# Reshaping an antibody interface against Bsr6656

The target is the Bsr6656 protein, and the binder is an antibody Fv made of heavy-chain and light-chain variable domains. Every structure and binding change described here is a computational prediction, not an observation.

Target sequence: MLVIINGEQREVASVSVDALLSELDYEGTHFAIALNYDVVPKSRWAETSLKAGDEIEIITPRQGG

Starting design: VH: EVQLVQSGAEVKKPGSSVKVSCKASGGTFSSYAISWVRQAPGQGLEWMGAIDVKRGTTNYAQKFQGRVTITADESTSTAYMELSSLRSEDTAVYYCARSGPLSPPLDYWGQGTLVTVSS VL: NFMLTQPHSVSESPGKTVTISCTRSSGDIGDDDVQWYQQRPGSAPTTVIYEDNKRPSGVPDRFSGSIDSSSNSASLTISGLKTEDEADYYCQSLDISLLESIFGGGTKLTVL

Co-folded model of the target and the binder:
Amino acid sequence: MLVIINGEQREVASVSVDALLSELDYEGTHFAIALNYDVVPKSRWAETSLKAGDEIEIITPRQGG
Amino acid sequence: EVQLVQSGAEVKKPGSSVKVSCKASGGTFSSYAISWVRQAPGQGLEWMGAIDVKRGTTNYAQKFQGRVTITADESTSTAYMELSSLRSEDTAVYYCARSGPLSPPLDYWGQGTLVTVSS
Amino acid sequence: NFMLTQPHSVSESPGKTVTISCTRSSGDIGDDDVQWYQQRPGSAPTTVIYEDNKRPSGVPDRFSGSIDSSSNSASLTISGLKTEDEADYYCQSLDISLLESIFGGGTKLTVL
Repeated sequence: MLVIINGEQREVASVSVDALLSELDYEGTHFAIALNYDVVPKSRWAETSLKAGDEIEIITPRQGG
Repeated sequence: EVQLVQSGAEVKKPGSSVKVSCKASGGTFSSYAISWVRQAPGQGLEWMGAIDVKRGTTNYAQKFQGRVTITADESTSTAYMELSSLRSEDTAVYYCARSGPLSPPLDYWGQGTLVTVSS
Repeated sequence: NFMLTQPHSVSESPGKTVTISCTRSSGDIGDDDVQWYQQRPGSAPTTVIYEDNKRPSGVPDRFSGSIDSSSNSASLTISGLKTEDEADYYCQSLDISLLESIFGGGTKLTVL
């Protein structure tokens, strides 16, 4: 299905936030997730479903600190 | 078994720098973020910053921006925290701690490193 | 950054129940997960609650966590208090706008 990740359209196979993060190789990091402008805490990643046209913001630490 | 082993206690003069090491064993080092947390005598825990080991990206608490540098060396499974321009109020125990998306945040802590800044 | 406010100390007798509060100063307590850490004197902290109400392996089920949106707070509840529970307890949450971990000021639990 087609979603928007950090402003870019992308075809994804995952149907939940936790599966999407695994599909995108986001592991072992300190970051935050927003779905359609609402923050999704880590405790709700597995139960949060994705649908076509969803907007996901993955917020990560700044490089070079 | 996951372990975080830190370097030994240090005594420093005001205006100098300190670099504390945190060696990880067990698990995959690059799959985690390493945070640094300090605790002044009789005080609470204070987060200083973190490094995403896989991506090499850092984030620092605003209070420490410009004085703290956090690095990691994957070949030795070791994270480092360097604090410059030391003051007496920087006297504290410095901890490293690990976090990752499939485990509790800060799920393993180092034993702590006492840094004493004497005037 | 927001602040997390905890009582400085609480005390209760063995076998009783204690609740330690963690009140968020701005924004919603539900914006990110709350963790709780136990620190015994001379030791590093250990996690007793993560993701608001989950226990790591090895933490007794008499430790529980909860969220109260109406008071904008989290709570750690320890039932069946034991003398080994005497420790400092810290809540923690992420400030998402800055990606900074925020700790509460800590609570000294005395079991008398």

Numbering runs sequentially along each chain, not by an antibody scheme. The starting heavy chain covers the target's D25–T29 loop, with heavy-chain K54 forming a salt bridge to target D25, and also reaches target K42 and P61. Light-chain D33 hydrogen-bonds to target S43. In CDR-L3, light-chain L94 rests on target H30, light-chain I96 on target A32 and V39, and light-chain L99 on target F31 and I59–P61.

Each variant is compared with the parent sequence, meaning the best design so far.

## 1. Heavy-chain T57→R + light-chain D32→E + S101→D

The predicted effect on binding is favorable, and all three changes are kept. Heavy-chain R57 gains a hydrogen bond to target T60, light-chain E32 one to the target's K42 backbone, and light-chain D101 one to target H30. Their shorter predecessors made little or no contact, so extra reach may help. The pose also shifts, bringing heavy-chain W47 against target H30 and breaking the bonds to target D25.

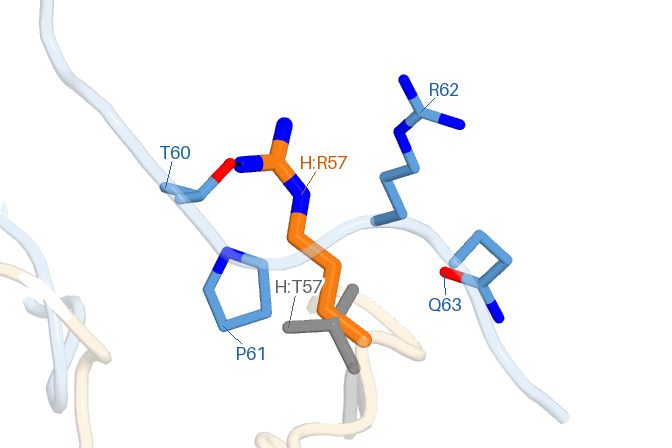
Heavy-chain T57→R, with the old side chain gray, the new one orange and target T60–Q63 blue. In every panel, a dashed line is a polar contact in that particular model; a bond that most other predictions lack is treated as absent in the text.

## 2. Light-chain I96→M

Built from the new parent sequence, this variant is predicted to be the weaker binder and is dropped. Isoleucine sits against target V39 and P41, whereas methionine yields no reliable pose. Its longer, more flexible side chain may fit this patch poorly.

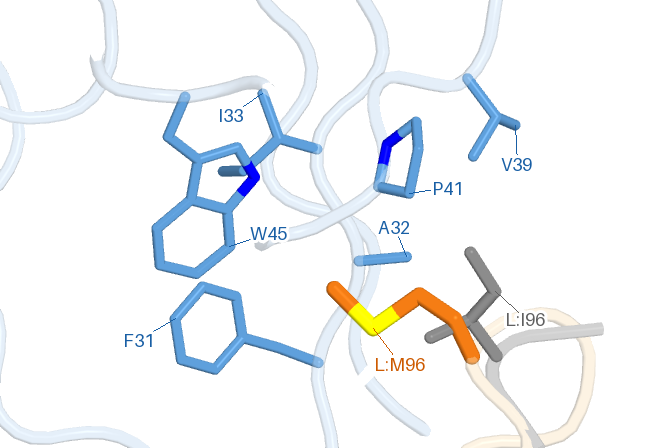
Light-chain I96→M, overlaid on the parent pose near target A32, V39 and P41.

## 3. Light-chain D31→S

If tested, this variant is expected to fall behind the parent sequence, so aspartate stays. It lies against target P41 and forms backbone hydrogen bonds with target K42 and S43. Serine has the same backbone but leaves the pose uncertain, suggesting that the aspartate side chain helps position the loop.

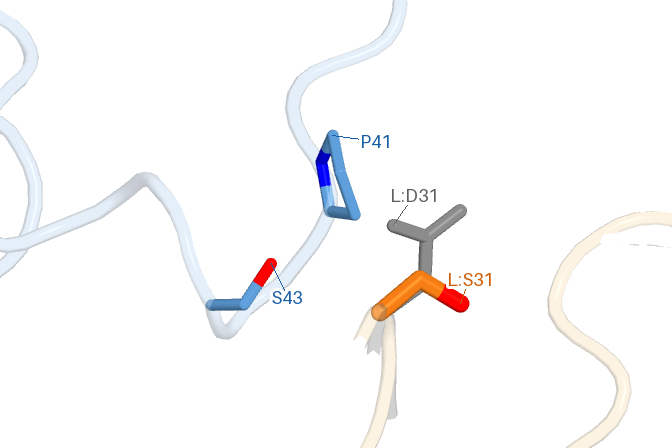
Light-chain D31→S beside target P41 and S43.

## 4. Heavy-chain R57→D + S99→T + light-chain D31→N + D101→E

The computed effect is unfavorable, and the set is discarded. It reverses the charge beside target T60, removes one beside target P41 and lengthens the acid bonded to target H30. With no dependable pose, the cause stays open.

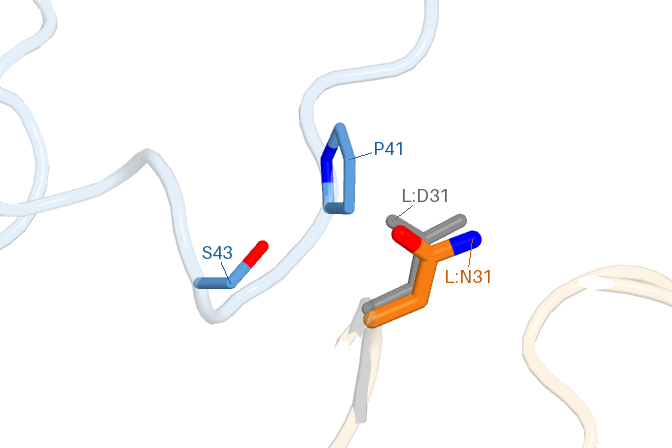
Light-chain D31→N beside target P41 and S43.

## 5. Heavy-chain G56→Q + light-chain I96→Y

This variant is modelled as a weaker binder than its parent, cannot be placed confidently and is dropped. The glycine's backbone bond to target Q63 may depend on its flexibility, while tyrosine may be too bulky beside target V39 and P41.

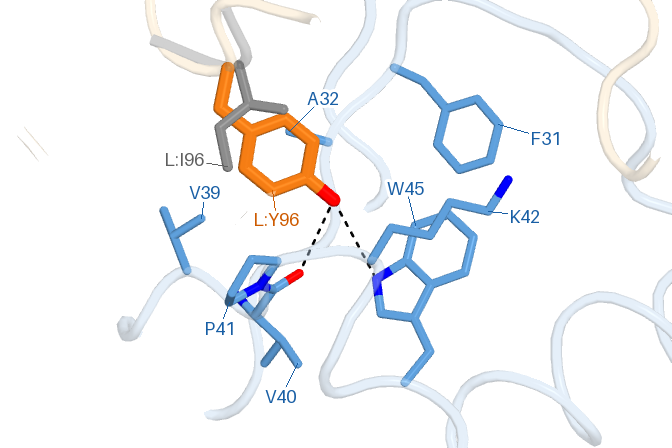
Light-chain I96→Y near target A32, V39 and P41.

## 6. Heavy-chain P104→N

In a test, this change is predicted to come out ahead, and it is carried forward. Neither residue contacts the target steadily, so the benefit looks indirect. Removing the rigid proline may let CDR-H3 resettle: nearby heavy-chain L102 gains a backbone hydrogen bond with target G28 and contact with target F31.

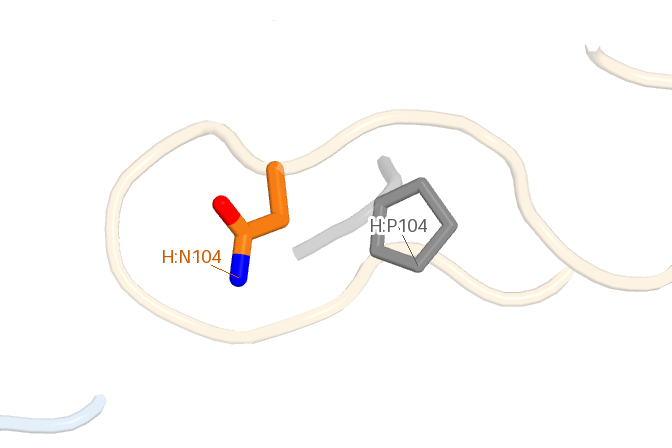
Heavy-chain P104→N, with no target residue close enough to draw.

## 7. Heavy-chain D52→E + light-chain I96→T

This pair has a favorable predicted effect and joins the parent sequence. Glutamate, like aspartate before it, only grazes the target loop. Threonine keeps isoleucine's branched shape and its contact with target A32, but loses target V39. These contacts do not explain the gain.

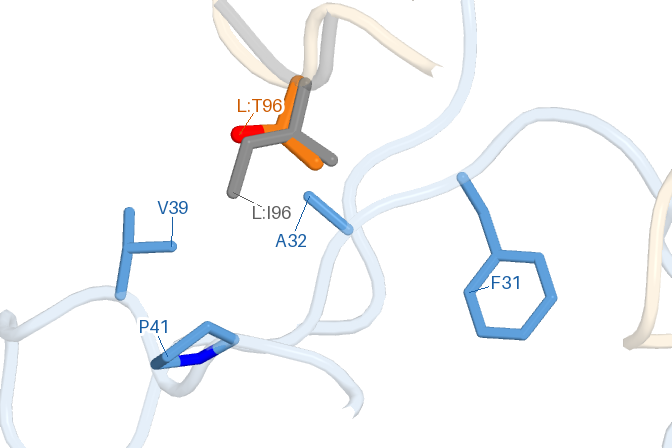
Light-chain I96→T near target F31, A32, V39 and P41.

## 8. Heavy-chain P101→S + S103→E + light-chain L99→S + D101→L

The resulting variant is predicted to bind far more weakly, has no trustworthy pose and is rejected. Light-chain S99 offers little surface to replace leucine against target F31 and I59–P61, and the light-chain L101 side chain cannot hydrogen-bond to target H30. The proline against target E27 also goes. Any of these could matter.

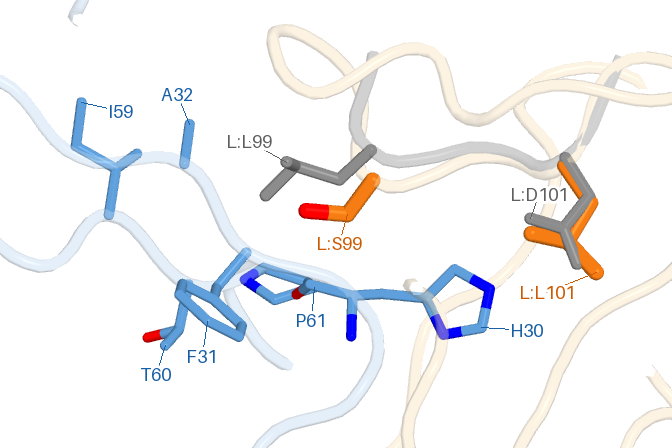
Light-chain L99→S + D101→L, overlaid on the parent pose near target H30, F31 and I59–P61.

## 9. Heavy-chain G100→V

If tested, valine is expected to come out ahead, so it is kept. Like glycine, it only brushes target T29. Elsewhere, heavy-chain N104 gains a hydrogen bond to the target's H30 backbone, and light-chain L94 and L99 close against that histidine. Valine may help by restricting the loop's motion.

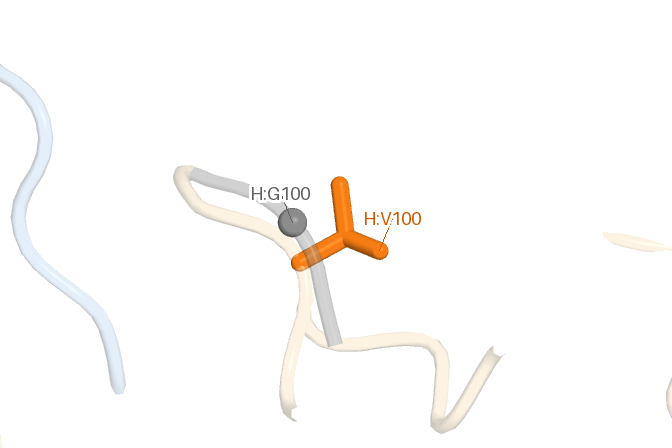
Heavy-chain G100→V, with no target residue near enough to show.

## 10. Heavy-chain R57→N + light-chain E32→Y

The predicted effect is strongly unfavorable, and neither change survives. Asparagine only skims target T60, where arginine made firm contact. Tyrosine leans on target K42 but loses glutamate's backbone hydrogen bond there, and light-chain T96 lets go of target A32. Either change could be responsible.

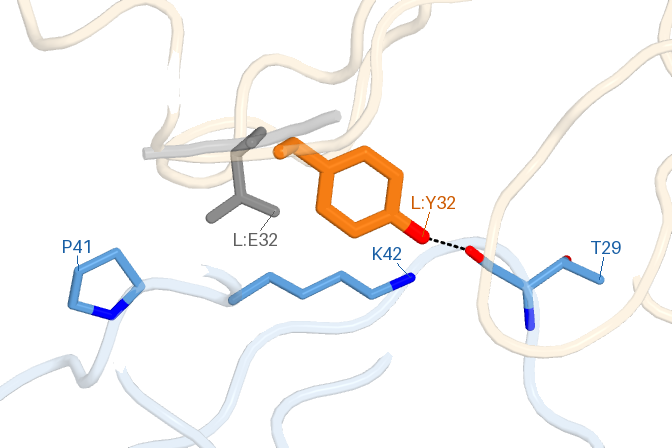
Light-chain E32→Y near target T29, P41 and K42.

## 11. Heavy-chain E52→D + R57→T + N104→P + light-chain L99→I

This variant is computed to be much the weaker binder and is set aside. The three heavy-chain reversions give up hydrogen bonds to the target's T29 and H30 backbone, along with contact at target T60. Isoleucine gains target A32 but loses target I59 and T60. A new salt bridge from heavy-chain K54 to target E27 apparently cannot compensate.

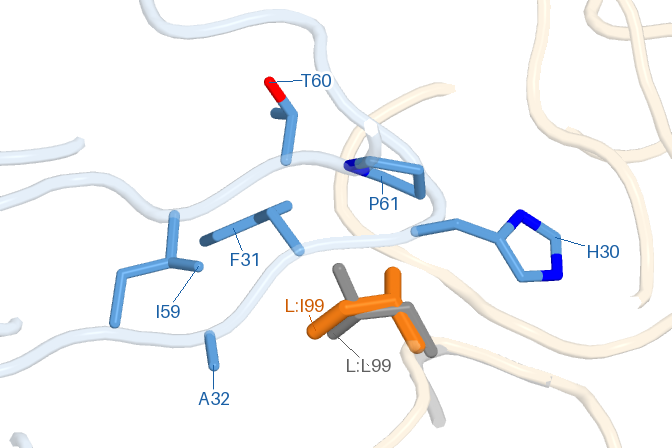
Light-chain L99→I near target H30–A32 and I59–P61.

## 12. Heavy-chain E52→D + light-chain E32→D + T96→I + L98→G

In a test, this set is expected to trail far behind, so the parent sequence stands. No reliable pose emerges. The shortened acids may no longer reach the target backbone at T29 and K42. Isoleucine also adds bulk beside target A32, and glycine could loosen CDR-L3.

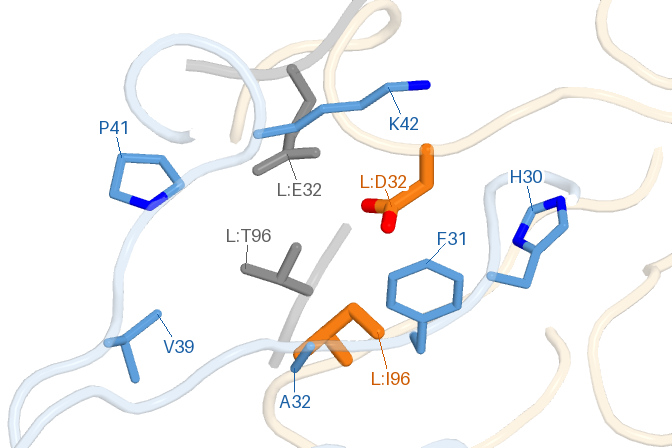
Light-chain T96→I + E32→D near target A32, V39, P41 and K42.

## 13. Heavy-chain S99→V

The predicted effect is roughly neutral, and the parent keeps serine. Valine retains contact with target T29 and adds target H30, so an extra contact need not mean a gain.

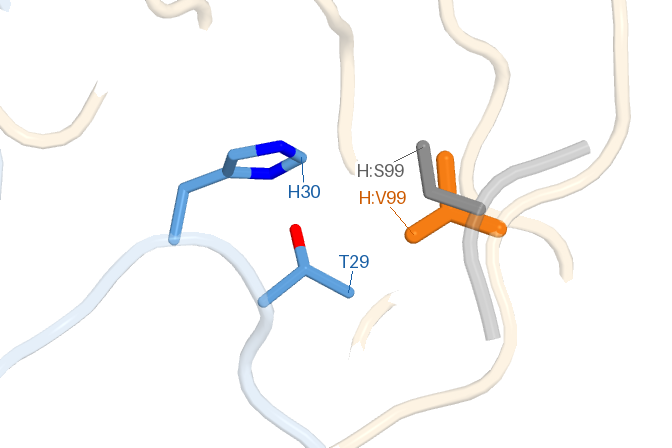
Heavy-chain S99→V beside target T29 and H30.

## 14. Heavy-chain P101→L + light-chain L99→Q

Against its parent, this variant is modelled as far weaker, with an uncertain pose, and is discarded. Glutamine brings a polar amide to the largely hydrophobic patch around target F31, I59 and P61. That is a plausible cost, though replacing the proline against target E27 may also hurt.

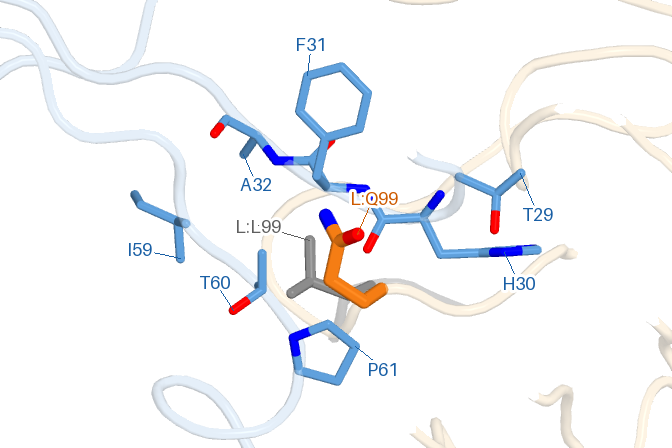
Light-chain L99→Q, overlaid on the parent pose near target F31 and I59–P61.

## 15. Light-chain D101→N

If tested, this variant is predicted to finish far behind, so aspartate remains. It touches and hydrogen-bonds to target H30, while asparagine gives no convincing pose. Because the two are nearly the same size, the negatively charged carboxylate is probably what suits the histidine.

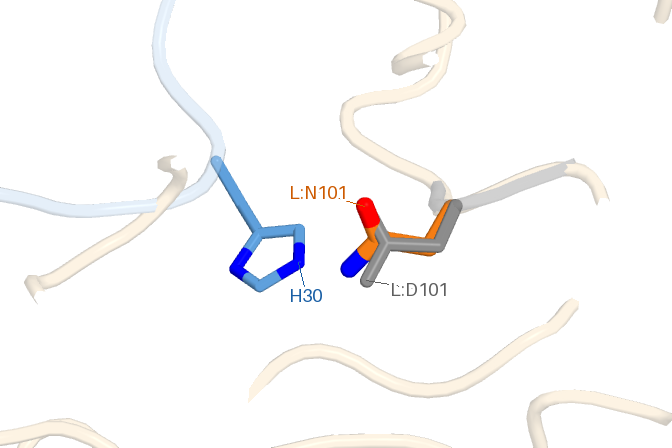
Light-chain D101→N, overlaid on the parent pose beside target H30.

## 16. Heavy-chain P101→Q + N104→A + light-chain T96→E + L99→M

The computed effect is strongly unfavorable, the pose is unresolved and nothing is kept. Alanine lacks the amide that bonds to the target's H30 backbone, and glutamate puts charge beside nonpolar target A32. The residues resting on target E27 and F31 change too, so no single cause stands out.

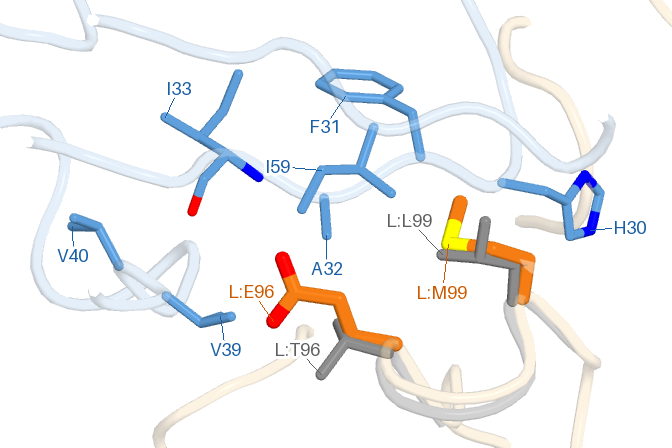
Light-chain L99→M + T96→E, overlaid on the parent pose near target F31, A32, V39 and I59.

## 17. Heavy-chain T28→S + A33→G + S99→V + light-chain L94→F

This variant is predicted to be the stronger binder and replaces its parent. Phenylalanine covers target H30 and F31, where leucine met only the histidine, and valine again spans target T29 and H30. Glycine eases off target T29, while heavy-chain position 28 still makes no steady contact. Heavy-chain N59 gains a bond to the target's H30 backbone. The aromatic ring is a plausible contributor, since valine alone was about neutral, but no variant isolates it.

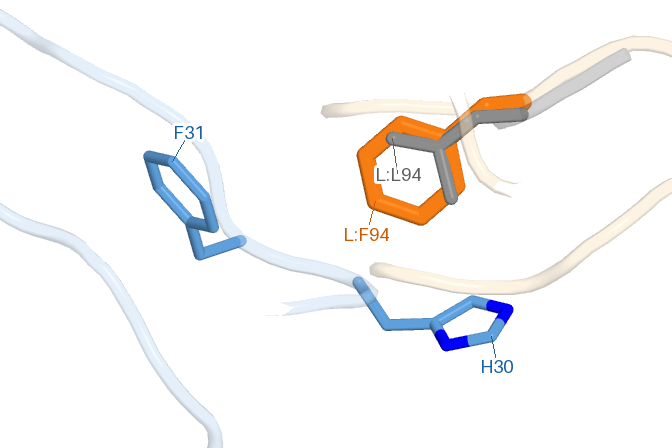
Light-chain L94→F beside target H30 and F31.

## What this target wants from a binder

The best design is variant 17, predicted to bind far better than the start. It carries heavy-chain T28→S + A33→G + D52→E + T57→R + S99→V + G100→V + P104→N and light-chain D32→E + L94→F + I96→T + S101→D.

Final design: VH: EVQLVQSGAEVKKPGSSVKVSCKASGGSFSSYGISWVRQAPGQGLEWMGAIEVKRGRTNYAQKFQGRVTITADESTSTAYMELSSLRSEDTAVYYCARVVPLSNPLDYWGQGTLVTVSS VL: NFMLTQPHSVSESPGKTVTISCTRSSGDIGDEDVQWYQQRPGSAPTTVIYEDNKRPSGVPDRFSGSIDSSSNSASLTISGLKTEDEADYYCQSFDTSLLEDIFGGGTKLTVL

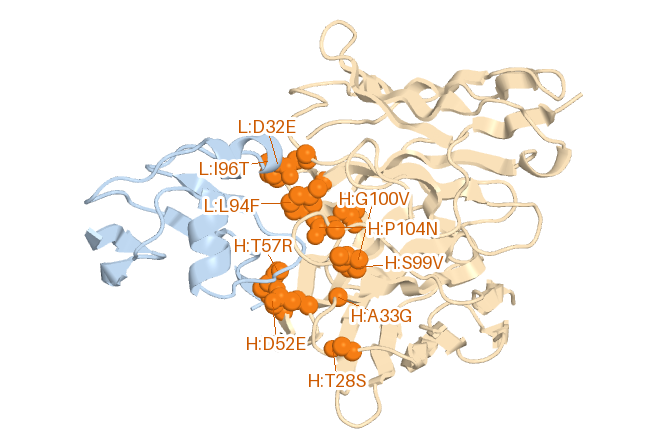
The final complex, with the target pale blue, the binder pale orange and side chains that differ from the start as orange spheres.

The predictions favor surrounding target H30. Light-chain D101 supplies a carboxylate, heavy-chain N59 and N104 offer amides to its backbone, and heavy-chain W47 and V99 join light-chain F94 in providing nonpolar surface. Heavy-chain V100 and N104 each help as single changes, probably in part by shaping CDR-H3.

Around that center, they favor light-chain L99 against target F31 and I59–P61, compact light-chain T96 at target A32, and acidic light-chain D31, E32 and D33 along target P41–S43. Long polar side chains at heavy-chain 52 and 57 reach the target's G28–T29 stretch, and heavy-chain P101 rests on target E27. Most of these preferences come from combined changes or contacts alone, so they are less certain.

The predictions argue most clearly against neutralizing light-chain D101, swapping light-chain D31 for serine or putting a long side chain at light-chain 96. More tentatively, they disfavor shortening the residues that reach the target backbone and replacing light-chain L99 or heavy-chain P101.